Designing a nanobody against an SseB N-terminal domain protein

A cysteine sits among the leucines of a helical surface on the target, the SseB protein N-terminal domain-containing protein from Kibdelosporangium. Charged residues lie nearby, and strands and a loop complete the site. The binder is a nanobody of 124 residues. All structures and binding outcomes here come from computation, and none has been measured.

The target sequence, which may be one domain of the protein: MVAAFRRATVYAERHDTAIPMRDYPAGQGLWLPVYSSLAEMARSLGRECAFFSLSGADLLDDLVPCLTRAHGRIIAVMLDPDSAHAMAFPPVRGIVPDDIAVSGGGR

The starting nanobody: QVKLEESGGGLVQAGGSLRLSCAASERTLDGKYVAWFRQAPGAEREFVAVIFWSTGDTYYADSVKGRFTISRDNAKVTVYLQMNNLKREDTAVYFCAVAKYLVLVNYPNALAYWGQGTQVTVSS

Predicted structure:
């Protein structure tokens, strides 16, 4: 599951240079919607949009850590929101690098 | 590892123009974004303009649209910032930086490769 995601190309919406993320109502967390294809993104959003793409690995190992440090907030990735196959990738050990993971694991 | 060297800063009267240069040590910056930032005393670094090396696509902060133009010279591996109609609020140290993702221009603390900066001072 995580391994397959890491090998895949994913697409994200952008507004000019900004990346839209949603607040979790119950906490300080954000979630970042990403899409498995441009068709899935178009269907979910119902409109054309500017976008960018990257590997799931680059997203989890590079971009999410950058955004987490910049916002000072935890960020979860949501793949294909509003679909029957929607999947969350929480910022935990084994998904994102240990230095930003919310669970510290074996100390 | 990318080394960046800014040049072209100086003192200019309001309404004047300057052209900044950012020379890179690499043979190419394909796949990279090159951005200009500025920092006034006591302030955080502020995004100014960015160019995608591979396509030449450009994006600007609202405060500089219509006055500043970012461009590149592939052969010299150099990015330029043409600054026209300069105002006192444009006074700052100008830095160039390399970004892997466009959206990171909004998060300067996430960028690893910066030049040393060049001072631009706009007098009344």
């Amino acid at each position: 599951m995580v391994a397959a995601f890491r090998r895949a190309t994913v697409y994200a919406e952008r507004h000019d240079t900004a990346i839209p993320m949603r607040d979790y109502p119950a906490g300080q967390g954000l979630w970042l919607p990403v899409y498995s294809s441009l068709a899935e993104m178009a269907r979910s959003l119902g409109r054309e949009c500017a976008f960018f793409s990257l590997s799931g690995a680059d997203l989890l190992d590079d971009l999410v850590p950058c955004l987490t440090r910049a916002h000072g907030r935890i960020i979860a990735v949501m793949l294909d929101p509003d679909s029957a196959h929607a999947m969350a990738f929480p910022p935990v050990r084994g998904i994102v690098p240990d230095d930003i993971a919310v669970s510290g694991g074996g100390r | 590892q990318v080394k960046l060297e800014e040049s072209g800063g100086g003192l200019v009267q309001a309404g004047g123009s300057l052209r900044l240069s950012c020379a890179a040590s690499e043979r190419t910056l394909d796949g990279k974004y090159v951005a200009w930032f500025r920092q006034a005393p006591g302030a955080e670094r502020e995004f100014v303009a960015v160019i995608f090396w591979s396509t030449g696509d450009t994006y600007y902060a609202d405060s500089v649209k219509g006055r500043f133009t970012i461009s590149r010279d592939n052969a010299k591996v150099t990015v330029y910032l043409q600054m026209n109609n300069l105002k006192r609020e444009d006074t700052a140290v100008y830095f160039c930086a390399v970004a892997k993702y466009l959206v990171l221009v909004n998060y300067p603390n996430a960028l690893a490769y910066w030049g040393q900066g060049t001072q631009v001072t706009v007098s009344s």

Residues are numbered sequentially along each chain, without an antibody numbering scheme, and every edit is to the binder. Its CDR3 loop makes most of the starting interface. Binder K100 and Y101 face the target's D62, L104 and A110 touch the target's C66, and Y107 reaches the target's H71. Binder L102, V103, V105 and N106 line the target loop from R14 to I19, joined by Y59 from CDR2. Each trial is made from the best design so far and compared with it.

What happens with Y101->M and Y107->V together? The pair is predicted to be strongly deleterious and is dropped. Binder Y101 lies against the target's L54, D62 and L63 and hydrogen bonds to D62, while binder Y107 rests on the target's L67, A70 and H71 and hydrogen bonds to H71. Both replacements give up a ring and a hydroxyl. The variant has no reliable placement on the target, and either edit could be responsible.

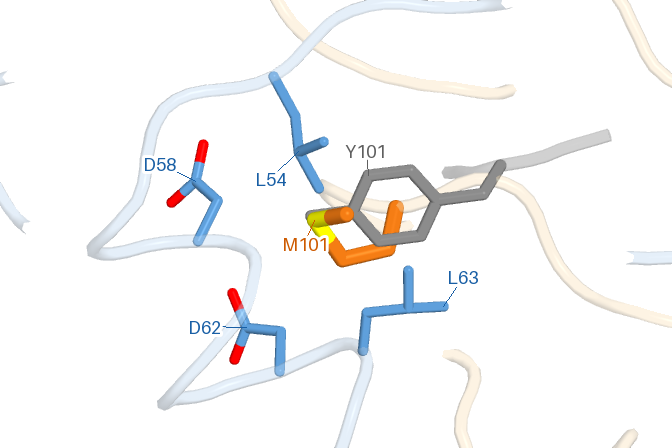
Y101->M near target L54, D58, D62 and L63, with the old side chain in gray, the new one in orange and target residues in blue. Each close-up shows one of several predicted models, with close polar atoms joined by dashes; the description keeps to bonds found in a majority of the models.

How does V103->N with A110->Q fare? It comes out far behind in the prediction, with no dependable binding arrangement. Binder V103 sits against the target's I19 and F52, and A110 touches the target's C66. An amide probably suits that greasy I19 and F52 surface poorly, but its effect cannot be separated from that of the glutamine.

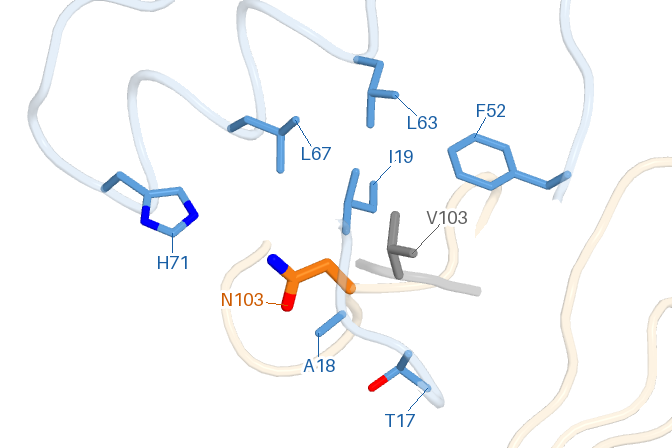
V103->N with target T17, A18, I19 and F52 among its neighbors.

What do Y59->D and K100->R do? The predicted effect is strongly negative, and the complex becomes too uncertain to read. Binder Y59 hydrogen bonds to the target's R14 and leans on its T17, while K100 forms salt bridges with the target's D58 and D62. Arginine keeps the positive charge, whereas aspartate removes a ring and shortens the reach, so Y59->D is the more drastic change, though neither is isolated.

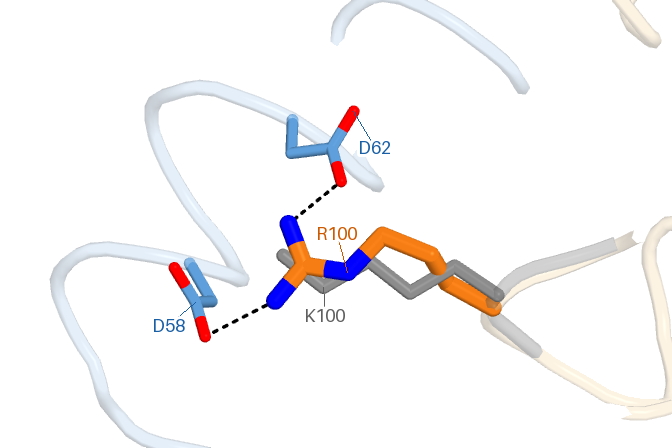
K100->R beside target D58 and D62.

What follows from Y59->R and Y107->I? This variant falls far behind in the prediction and finds no convincing position. Arginine puts a positive charge where binder Y59 meets the target's positive R14. Isoleucine could suit the target's L67 but cannot hydrogen bond to its H71. Either change might account for the loss.

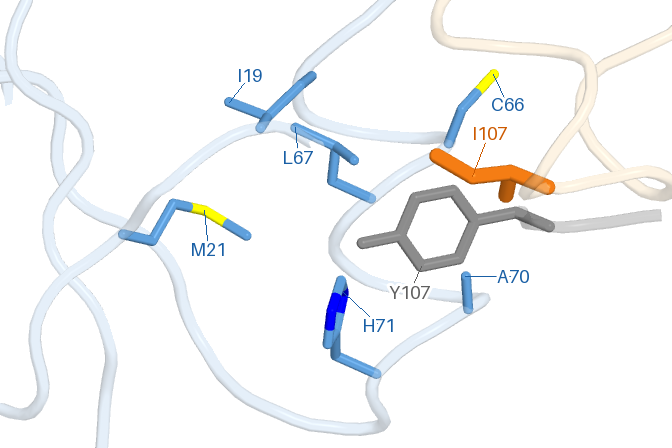
Y107->I near target C66, L67, A70 and H71.

What does Y101->E do alone? It is predicted to be severely deleterious, leaving no trustworthy model of the complex. Glutamate removes the ring that covers the target's L54 and L63, and replaces the hydrogen bond donor to the target's D62 with a like charge. The position appears to need nonpolar bulk, a donor, or both.

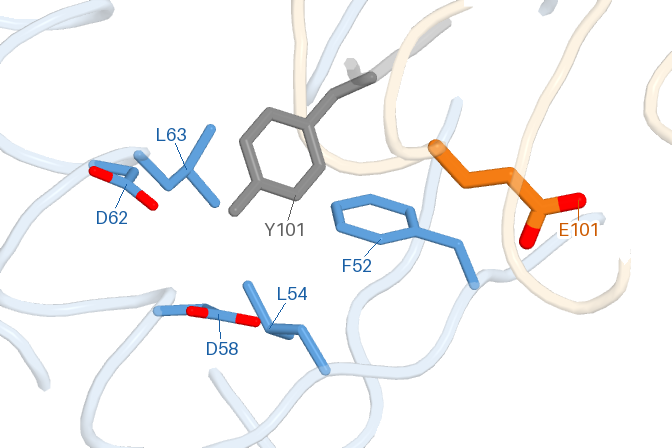
Y101->E among target F52, L54, D58, D62 and L63.

How do L102->I and Y107->N compare? Their predicted effect is large and negative, and no clear binding mode emerges. Binder L102 lies along the target's R14 and T17, and isoleucine only moves its branch point. Asparagine at binder position 107 can hydrogen bond but is probably too short and polar to cover the target's L67 and A70. The best design so far is still the starting one.

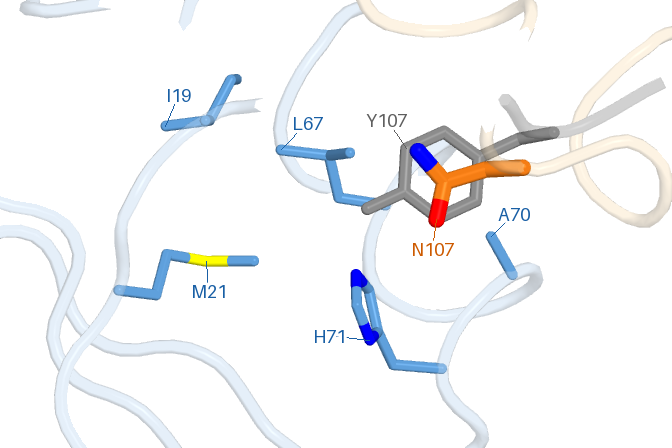
Y107->N near target L67, A70 and H71.

What does A110->E bring? It is predicted to be beneficial. Binder A110 touches only the target's C66. Glutamate keeps that contact, extends along the target's R69 and forms a salt bridge with it. The gain probably comes from having both the length and the charge to engage that arginine, and E110 is carried forward.

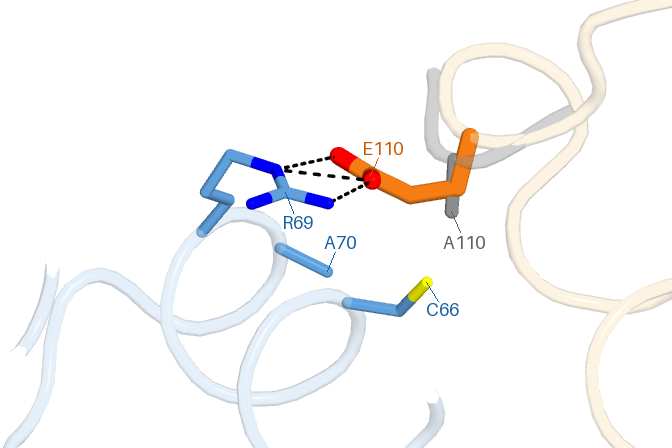
A110->E beside target C66, R69 and A70.

What becomes of V105->Y with N106->Y? The pair comes out far behind in the prediction and is dropped. Binder V105 touches the target's T17, and N106 hydrogen bonds to both the backbone and side chain of that threonine. Two adjacent bulky rings may crowd the target loop, though the variant is placed too uncertainly to show this.

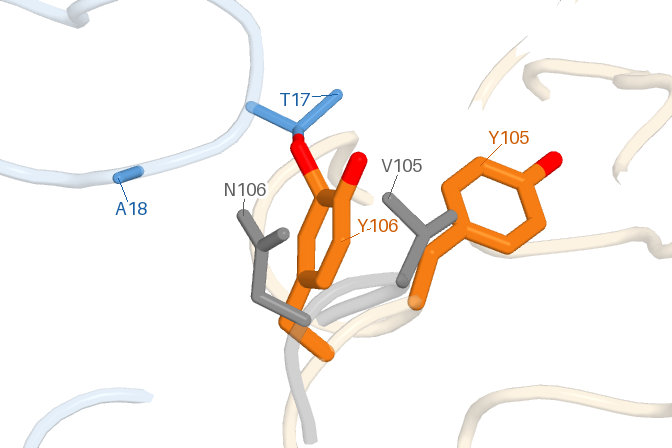
V105->Y and N106->Y next to target T17 and A18.

What about Y59->R with L102->I? The combination is predicted to be neutral and is not kept. Binder R59 gives up the tyrosine's close fit with the target's R14 and T17 and gains a salt bridge to its D16, but sits near the like charge of R14, so these effects may cancel. Binder I102 keeps the leucine's contacts, and V103 also reaches the target's T17. Both edits earlier accompanied changes to Y107, which suggests that losing that tyrosine drove those setbacks.

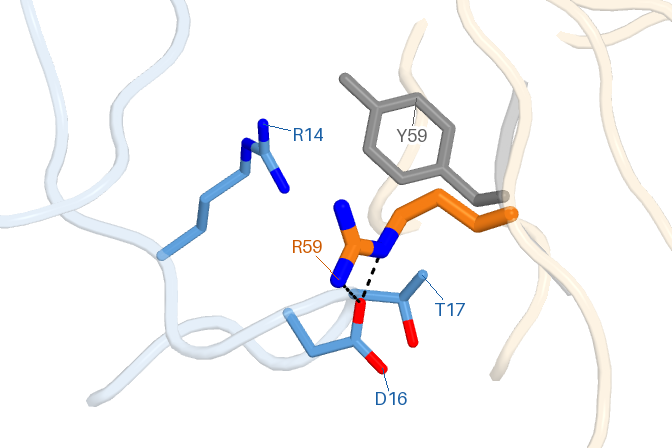
Y59->R near target R14, D16 and T17.

What does E110->I change? The predicted effect is negative, so the glutamate stays. Isoleucine touches the target's C66 and A70 but loses the contact and salt bridge with its R69. Binder V103 also trades the target's F52 for A18. Nonpolar contact at binder position 110 seems a poor substitute for pairing with the arginine.

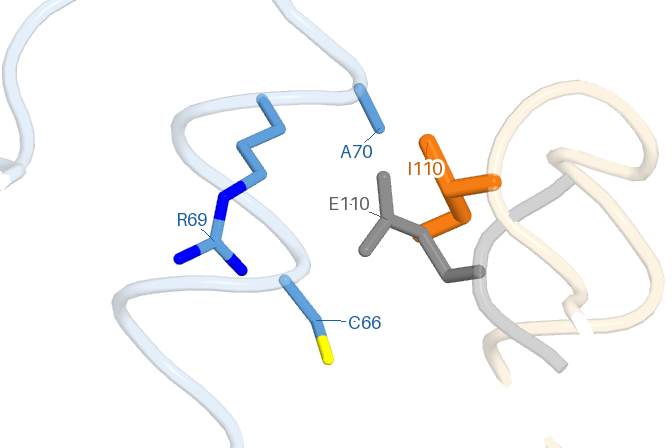
E110->I beside target C66, R69 and A70.

How do Y59->D and V103->Q perform? They are predicted to be strongly deleterious, and the nanobody has no credible placement. Aspartate strips the binder's ring from the target's R14 and T17, while glutamine brings a longer, polar side chain to the target's I19 and F52. Both resemble earlier paired changes, so the blame remains unassigned.

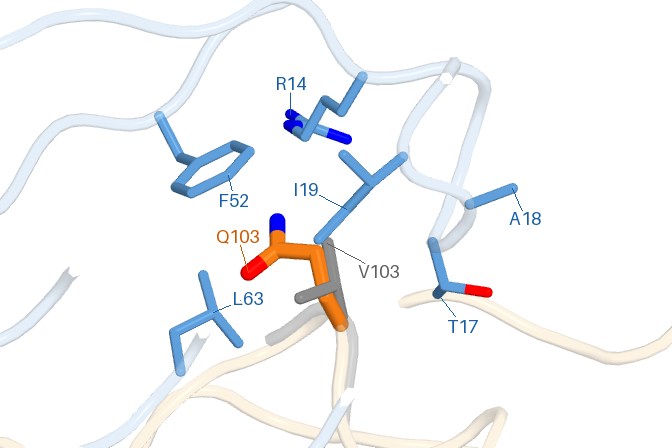
V103->Q with target T17, A18, I19 and F52 among the surrounding residues.

What results from V103->I and Y107->D? The variant lands far behind in the prediction, without a reliable bound structure. Isoleucine adds one carbon while keeping the nonpolar character that suits the target's I19 and F52. Aspartate puts a short, charged group where the binder's ring covers the target's L67 and A70, making it the likelier cause.

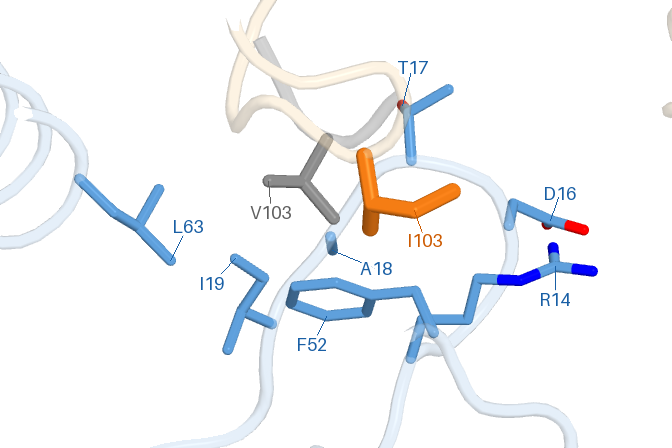
V103->I near target I19, F52 and L63.

What happens when F52->N joins K100->R? The pair comes out ahead in the prediction, and both edits are carried forward alongside E110. The binder's position 52, in CDR2, makes no consistent contact with the target before or after. In the best design so far, binder K100 bridges only to the target's D62, and R100 does the same. The contacts do not explain the gain, and neither edit can claim it alone. The result does suggest that Y59->D was the problem when it accompanied K100->R.

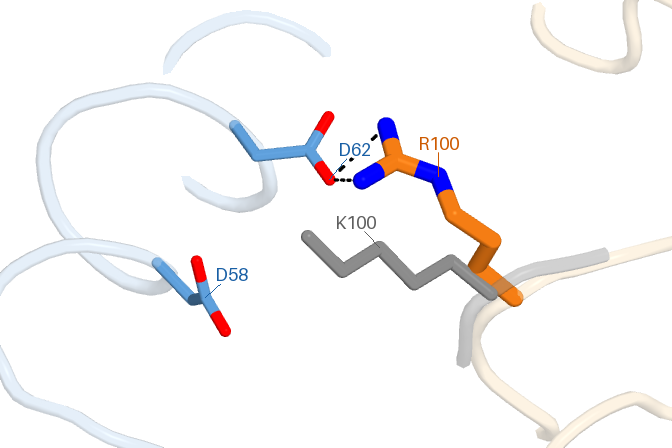
K100->R near target D58 and D62.

What does N106->H do? It is predicted to be neutral, and the asparagine stays. Histidine keeps a hydrogen bond to the target's T17 and lies against T17 and A18, but loses the bond to the T17 backbone. The added surface contact may offset that loss.

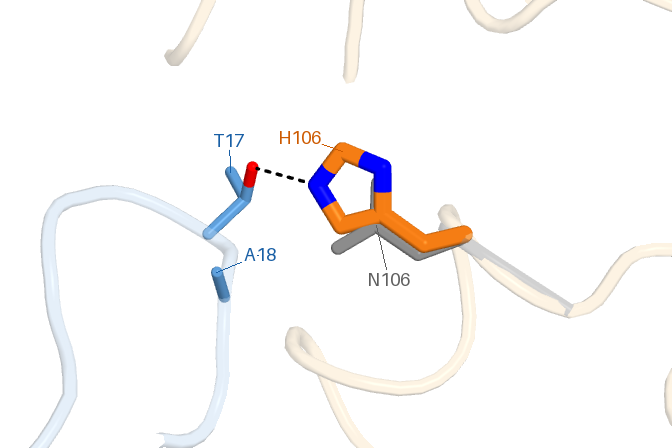
N106->H beside target T17 and A18.

How does Y59->N with E110->D turn out? The predicted effect is strongly negative, and the pair is dropped. Binder N59 still touches the target's T17 but loses all contact with its R14. Binder D110 keeps the target's C66 and the salt bridge to R69, yet no longer lies along that arginine. Binder V103 picks up the target's T17. Both new side chains are shorter, so lost reach may be the cause, at either position or both.

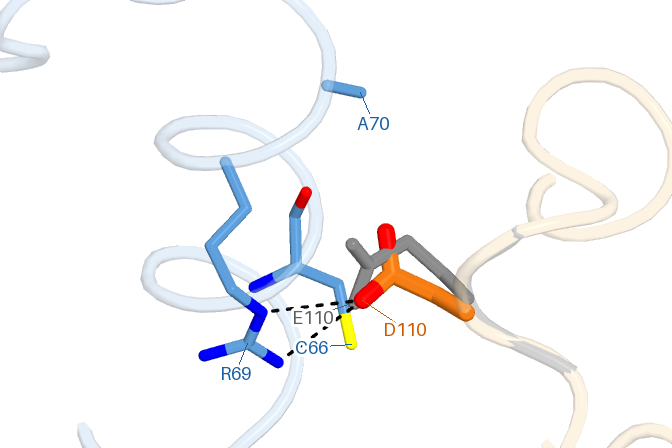
E110->D beside target C66, R69 and A70.

What is the effect of V103->A? The prediction is essentially unchanged, and the valine is retained. Alanine still touches the target's I19 but no longer reaches the target's F52, and binder L104 loses the target's L63. These contacts appear dispensable here, hinting that any harm from asparagine or glutamine at this position involves their polarity or size.

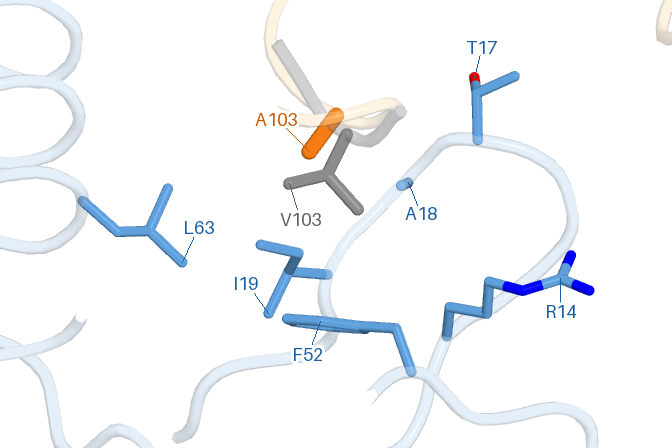
V103->A near target I19, F52 and L63.

What do L102->F and Y107->W produce? Together they are predicted to be highly deleterious, with no well-defined complex, and are dropped. Phenylalanine enlarges the binder side chain against the target's R14 and T17. Tryptophan stays aromatic beside the target's L67, A70 and H71, but is wider and holds its hydrogen bond donor in a different place. Crowding at either site is plausible.

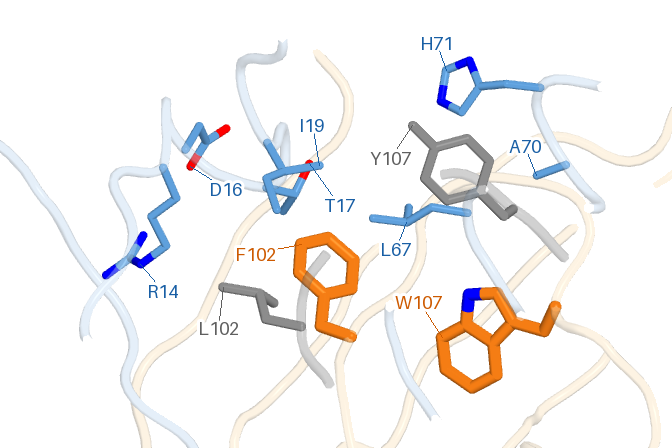
L102->F and Y107->W, with the variant laid onto the earlier design's pose, near target R14, T17, L67, A70 and H71.

What does Y59->F reveal? The edit is predicted to be neutral and is not kept. Phenylalanine loses the hydrogen bond to the target's R14 but still lies against R14 and T17. The hydroxyl therefore seems to contribute little.

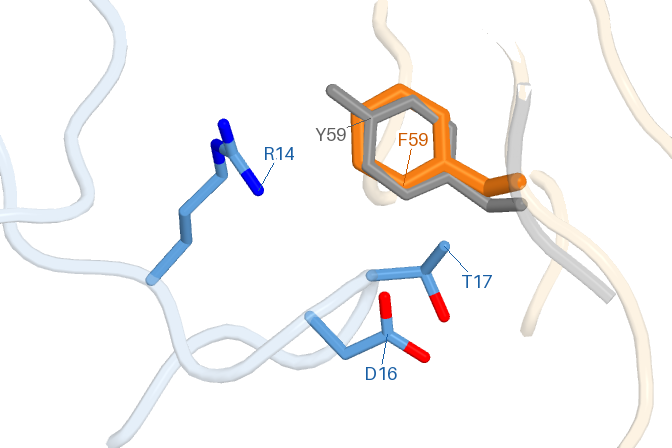
Y59->F beside target R14, D16 and T17.

The best design overall carries F52->N, K100->R and A110->E. It comes out far ahead of the start in the prediction, although its modelled interface is only moderately certain.

Its sequence: QVKLEESGGGLVQAGGSLRLSCAASERTLDGKYVAWFRQAPGAEREFVAVINWSTGDTYYADSVKGRFTISRDNAKVTVYLQMNNLKREDTAVYFCAVARYLVLVNYPNELAYWGQGTQVTVSS

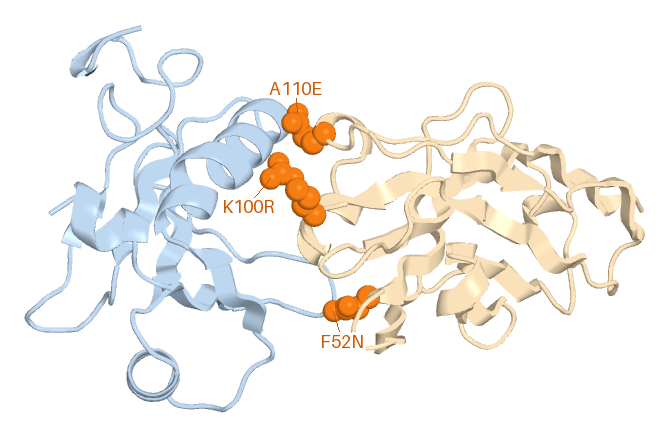
The whole final complex, with the target in pale blue, the binder in pale orange and the side chains that differ from the start as orange spheres.

Against the target's helical surface, the predictions favor tyrosines at binder positions 101 and 107, each covering nonpolar residues while hydrogen bonding to the target's D62 or H71. Glutamate at 101 is to be avoided. Every variant lacking Y107 falls far behind, though each also carries another edit. Binder L104, never varied, touches the target's L63 and C66. The favored charges are glutamate at binder position 110, preferred to alanine or isoleucine for reaching the target's R69, and a positive residue at 100 facing the target's D62, with arginine supported only together with the binder's N52.

Along the target's loop, the predictions allow more freedom. Binder position 59 accepts tyrosine or phenylalanine, and arginine when paired with I102. Position 102 suits leucine or isoleucine, 103 a small nonpolar residue, and 106 an asparagine or histidine that hydrogen bonds to the target's T17. On the weaker evidence of paired edits, the predictions disfavor short polar residues at binder position 59, amides at 103, aspartate at 110, and bulky rings at 102 or at 105 and 106 together.